# Mutations in a minibinder directed at a bacterial TfoX N-terminal domain-containing protein

Target sequence: MGTKGKTEASSFFWKTAEELMGRPDISEGTLMGFPCLRRVDGGFFATCDHRSGHLIVKLSRERVQEIITQGQGEPFAPAGRVFKEWALVEQRDTKKWQDLMDEAIQFVGGANR

Starting binder sequence: SKKEKEEFKEILKFLKENSKYTLGAIAYVGSSDEQQKELLSKPFSEKERKNNKIFLKAAKFMEKKTEDELIKKKYKKMIKKLKEILSN

The target was a bacterial TfoX N-terminal domain-containing protein, and the binder was an 88-residue helical miniprotein. The site comprised strands and loops, with hydrophobic residues such as M32, F34, F83 and W86 bordered by charged ones, including R38, R61, R81 and E85. Nothing was assayed; all structures and effects on binding were model predictions. Every mutation was made in the binder, and each design was compared with the baseline, the best design up to that point.

1. Swapping in Q35E and K74Q left predicted binding about level with the baseline. In helix 3, Q35 had hydrogen-bonded to the backbone of target K84. E35 kept that bond, added one to the backbone of target E85 and lay along F83, but the nearby negative charge of E85 may have offset these gains. Q74 met target F44, where K74 had made no steady contact. Neither mutation was kept.

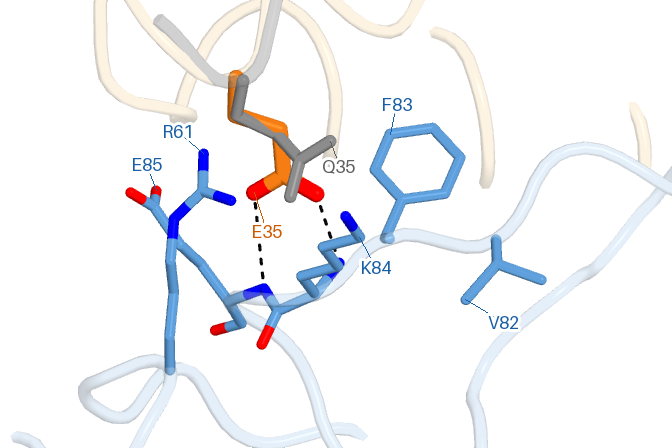
Q35E beside target F83, K84 and E85, with the old side chain gray, the new one orange and target residues blue. Here and below, any dashes link polar atoms that lie close in one sampled model; some don't hold up in repeat predictions, and the text doesn't count them.

2. Next to the baseline, the I26L and Q35R design was predicted to bind far worse. The model could not place it reliably, so its new contacts were unknown. I26, in helix 2, had nestled against target L31, M32 and F34, where even an isomer might fit poorly. Arginine at 35 could instead have been unfavorable near target R61 and K84.

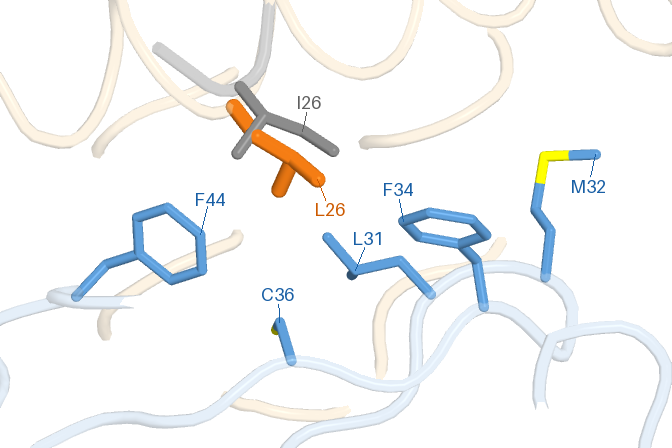
I26L among target L31, M32 and F34.

3. The expected effect of Q35E with F44L was to leave binding roughly as it was. E35 again bonded to the backbone of target K84 and E85. Binder F44 had rested on target R81, which the smaller leucine only grazed, suggesting that this loop contact was dispensable. The baseline stood.

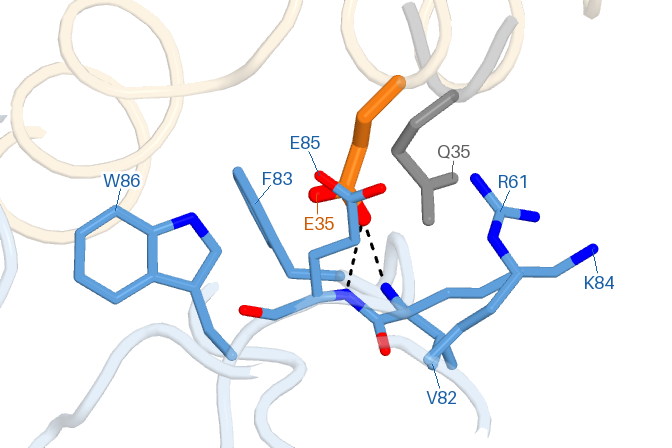
Q35E near target R61, F83, K84 and E85.

4. According to the model, S32L with L70V weakened the interface. Loop residue S32 had hydrogen-bonded to target E85 through both backbone and side chain. Leucine, lacking a hydroxyl, merely leaned on target E85, N112 and R113. V70 also scarcely reached target D41, which L70 had touched, so either loss could have contributed.

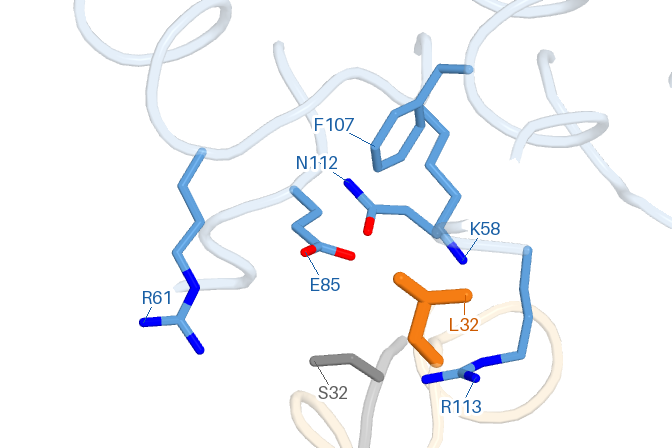
S32L beside target E85, N112 and R113.

5. Carrying S32E and E48N, the binder was predicted to bind the target far less readily. No dependable arrangement of the complex emerged. Glutamate at 32 would have replaced a hydrogen-bonding partner of target E85 with a like charge, while neutral asparagine could not preserve the salt bridge from E48 to target R81.

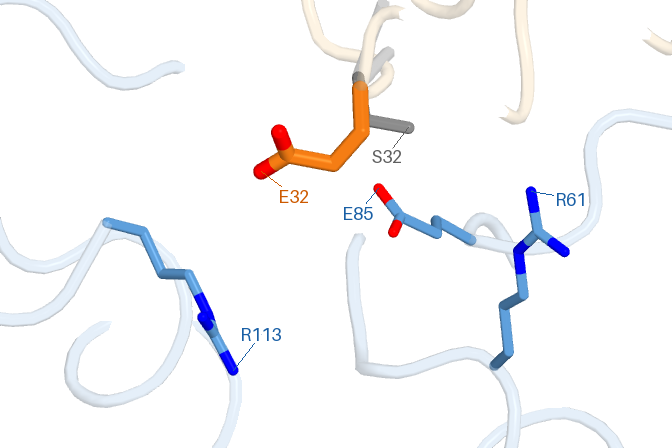
S32E with target R61, E85 and R113.

6. Once T22E and D68T were introduced, the computed interaction weakened greatly. The binder's position became uncertain. T22 had sat against target F34, an aromatic surface probably ill suited to a carboxylate, and threonine at 68 could not maintain the salt bridge from D68 to target R38.

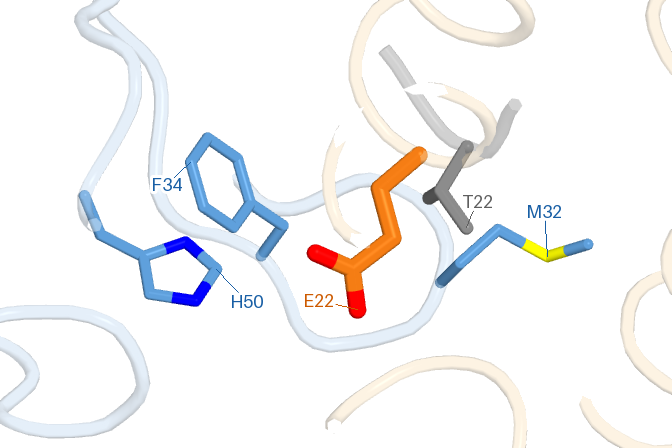
T22E near target M32, F34 and H50.

7. Substituting Y28F and S31F gave a weaker predicted binder. Residue 28 only brushed target F83, with or without its hydroxyl. F31 pressed against target F83 and W86, which S31 had scarcely reached. The contacts did not explain the decline, although a bulky ring may have strained this loop.

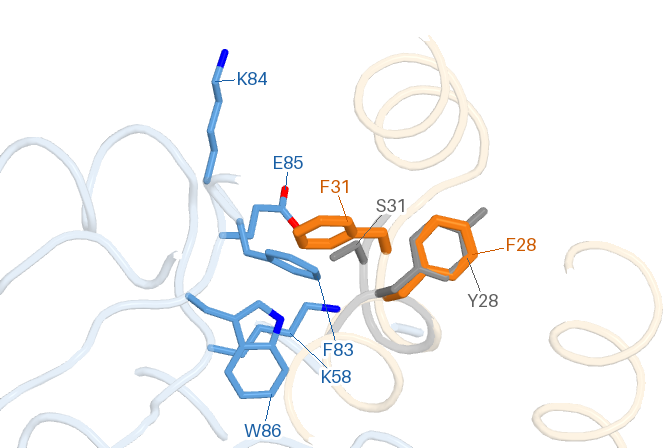
S31F and Y28F beside target F83 and W86.

8. Relative to the baseline, the S31Q and M62N design had far poorer predicted binding. Its placement was too uncertain to interpret. M62, in helix 4, had helped enclose target M32, a role for which a short polar amide seemed unsuitable. Glutamine might also have crowded the loop at 31, where serine had made only glancing contacts.

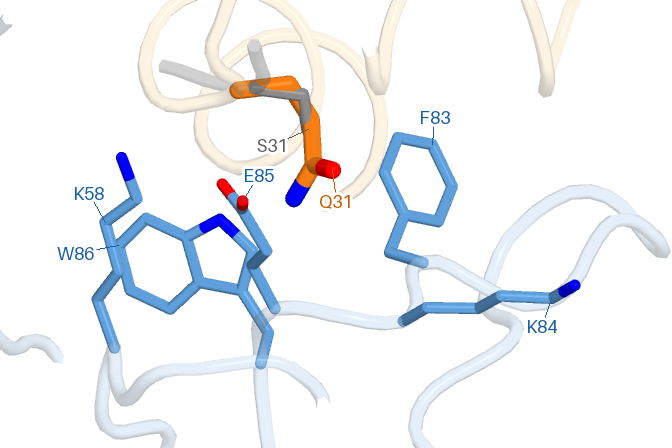
S31Q near target K58, F83, E85 and W86.

9. The predicted effect of I71H with K74E was to strengthen binding. In helix 5, I71 had lain against target R38 and F44; histidine stayed against R38 and hydrogen-bonded to it and to target S27. E74 formed a salt bridge with R38, which the lysine had not engaged, while the bridge from binder D68 was lost. Elsewhere, binder L23, I26 and F55 gained contacts with target F34, F44 and M32, respectively. Polar partners plausibly suited the arginine, although neither mutation could be credited alone. This design became the baseline.

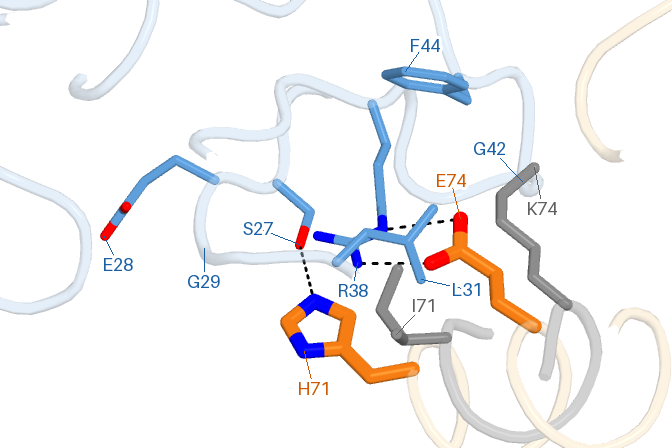
I71H and K74E near target S27, R38 and F44, with the old binder overlaid on the new pose.

10. The model indicated that S19F with K20S greatly weakened the interface. S19 had touched target F34, and phenylalanine extended across F34, D49, H50 and R51. S20 hydrogen-bonded to target R51, whereas K20 had skimmed P78 and A79. However, binder L23 lost target F34, and E74 gave up target R38 as D68 regained it. The larger residue may have shifted the whole binder.

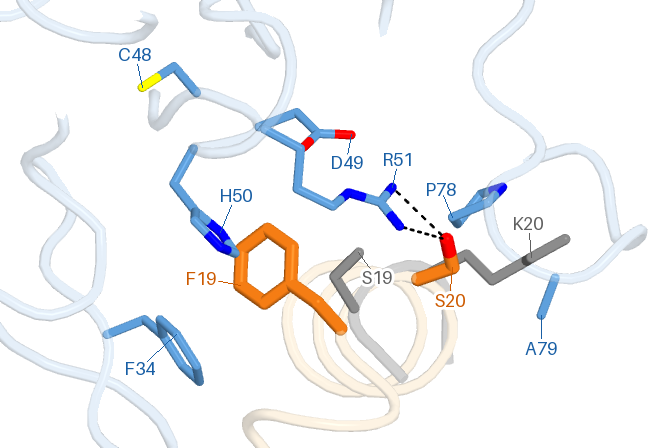
S19F and K20S near target F34, H50, R51 and P78.

11. With A27L and E48N, the binder was expected to engage the target much less readily. The model found no convincing pose. A27 had fitted against target F76, F83 and W86, where there was probably little room for leucine. E48N again removed the charge facing target R81, so both changes were suspect.

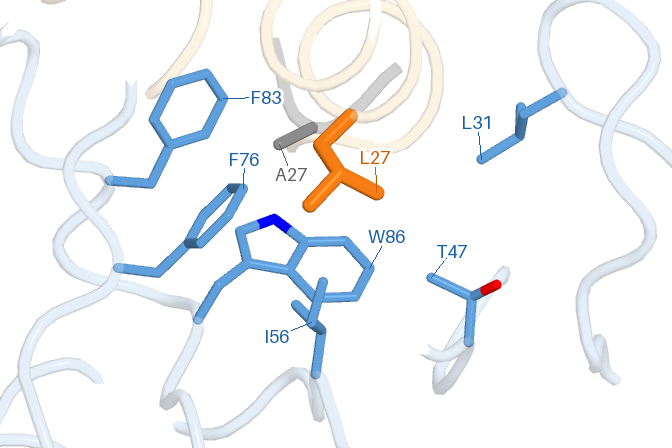
A27L among target F76, F83 and W86.

12. After K20L and E38K were introduced, the predicted interaction fell sharply. Residue 20 remained marginal to the interface. E38 had formed a salt bridge with target R61, whereas K38 lost it and placed a positive charge near target K84. Binder I26 also lost contact with target M32. Charge reversal was the likelier cause, though it was not tested alone.

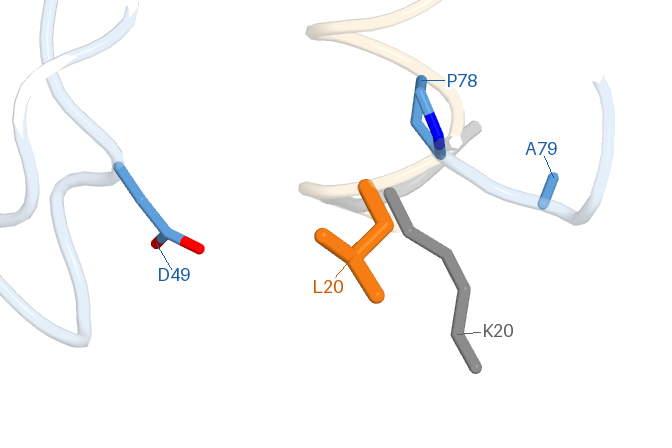
K20L near target D49, P78 and A79.

13. Swapping in Q35E and F61M produced a stronger predicted binder. In this baseline, Q35 already lay along target F83, K84 and E85 with the same backbone bonds that E35 made. Binder residue 61 had no steady target contact before or after, so the contacts left the gain unexplained. Q35E had appeared in two neutral designs, hinting at a role for F61M or the changed background. Both mutations entered the baseline.

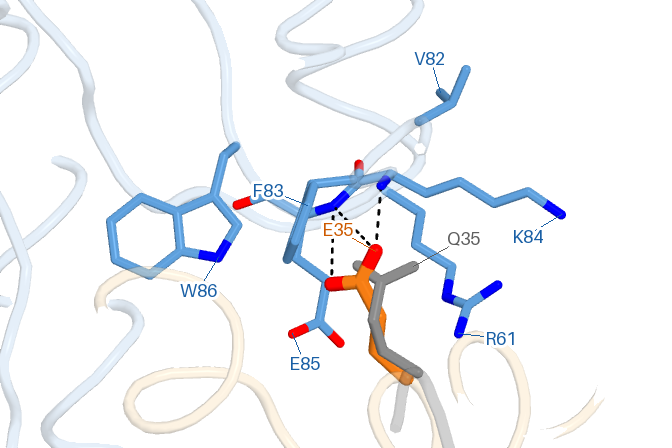
Q35E beside target R61, F83, K84 and E85.

14. Against the baseline, the I26E and F44M design was predicted to bind far worse. I26 had contacted target L31, M32, F34 and F44. Glutamate retained only L31 from that packing and hydrogen-bonded to the M32 backbone. M44 scarcely reached target R81, but a similar loss had been tolerated with F44L, pointing to charge in the hydrophobic patch as the main cost.

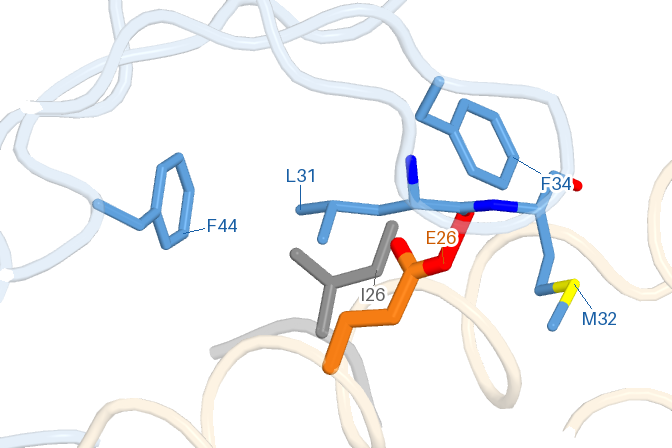
I26E among target L31, M32, F34 and F44.

15. The computed effect of F55R with H71I was to weaken binding substantially. F55 had covered target M32, which arginine hardly reached, and binder A58 lost M32 as well. Restoring isoleucine at 71 preserved contact with target R38 but removed the hydrogen bonds to it and to S27. Both losses may have mattered.

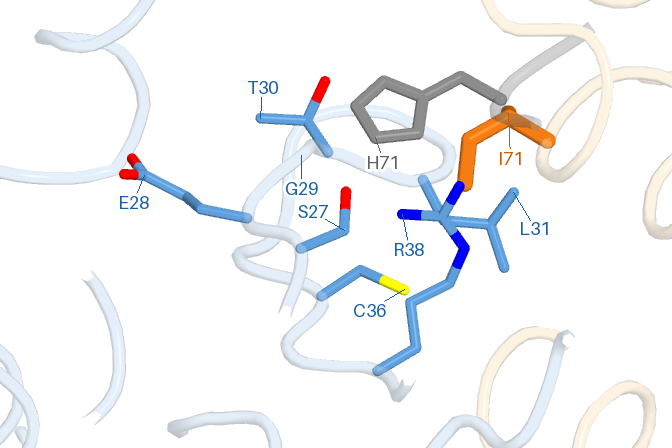
H71I beside target S27 and R38.

16. In the model, K16Q with L39R left the interface about as strong as before. Q16 kept the contacts of K16 with target H50 but lost G33 and F34. Like leucine, R39 lay against target F83 and bonded to R81 through its own backbone. It added bonds to the backbone of target R81 and V82, perhaps offsetting its like charge near R81. Neither mutation was adopted.

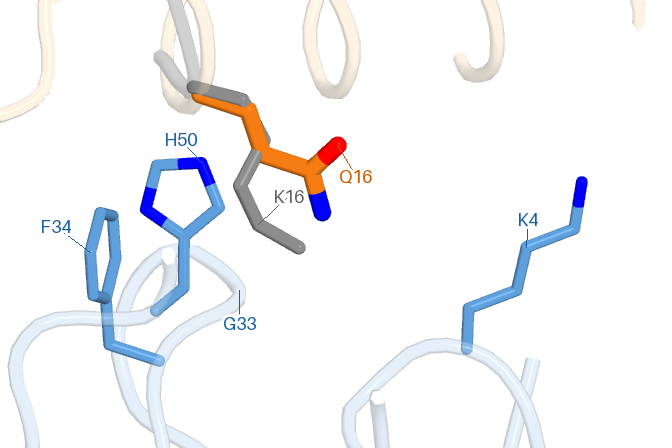
K16Q near target G33, F34 and H50.

17. Bearing L23M and F44L, the binder was predicted to bind much as before. L23 had contacted target F34, D49 and I56; methionine kept F34 and reached T47 instead, suggesting some latitude for a similar hydrophobic residue. L44 again only grazed target R81. The baseline was retained.

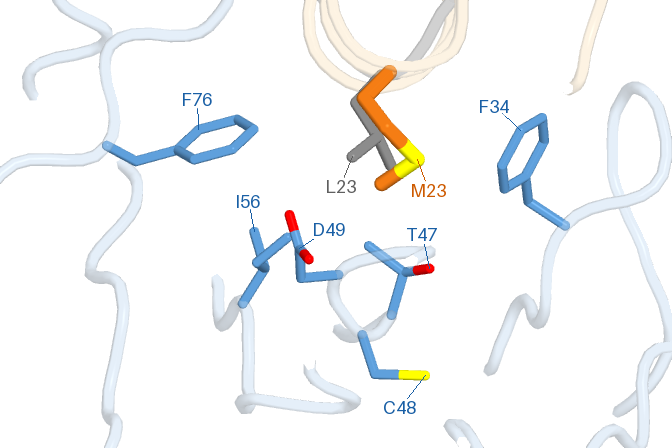
L23M among target F34, T47, D49 and I56.

18. Once S32K and T66V were introduced, the modelled interaction weakened. Despite its complementary charge, lysine did not pair with target E85, reaching F107 and the R113 backbone instead. Residue 66 made no steady target contact in either form, so the lost hydrogen bonds of S32 were the more likely explanation.

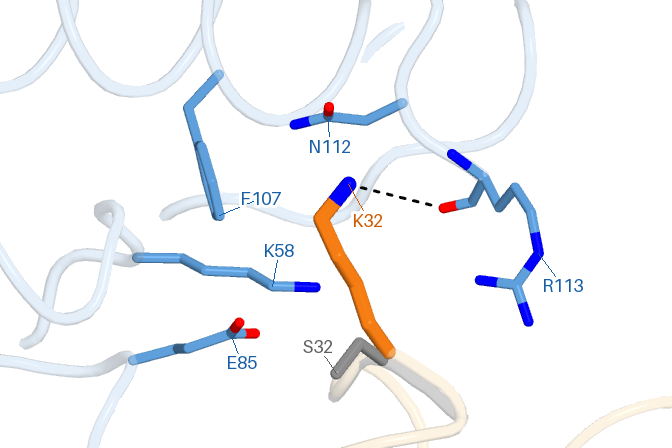
S32K near target E85, F107 and R113.

The best design overall was design 13, which carried Q35E, F61M, I71H and K74E. It had a confidently modelled interface and was predicted to bind far better than the starting binder.

Final binder sequence: SKKEKEEFKEILKFLKENSKYTLGAIAYVGSSDEEQKELLSKPFSEKERKNNKIFLKAAKMMEKKTEDELHKKEYKKMIKKLKEILSN

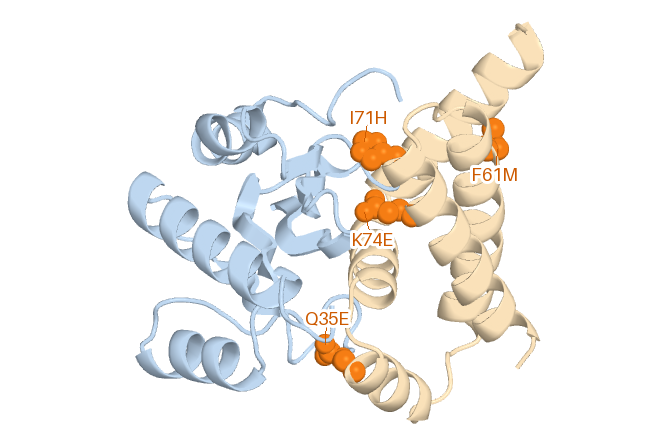
The final complex, with the target pale blue, the binder pale orange and side chains differing from the start as orange spheres.

Because mutations were made in pairs, the preferences at individual positions remained inferences. The predictions favored a close-fitting hydrophobic center: binder I26 against target L31, M32 and F34, a small A27 against target F76, F83 and W86, and binder F55, M62, Y75 and M78 around target M32. Around this center, they favored serine at 32 for target E85, acidic residues at 38 and 48 for target R61, K84 and R81, and histidine at 71 with glutamate at 74 for target R38. Conservative changes were tolerated at binder positions 23, 35 and 44, as was K16Q with L39R.

The predictions argued against charged or polar replacements in the hydrophobic center, larger side chains at 19, 27, 31 or 32, and removal or reversal of the acidic charges at 38 and 48. Additional contacts alone did not ensure better predicted binding to this target.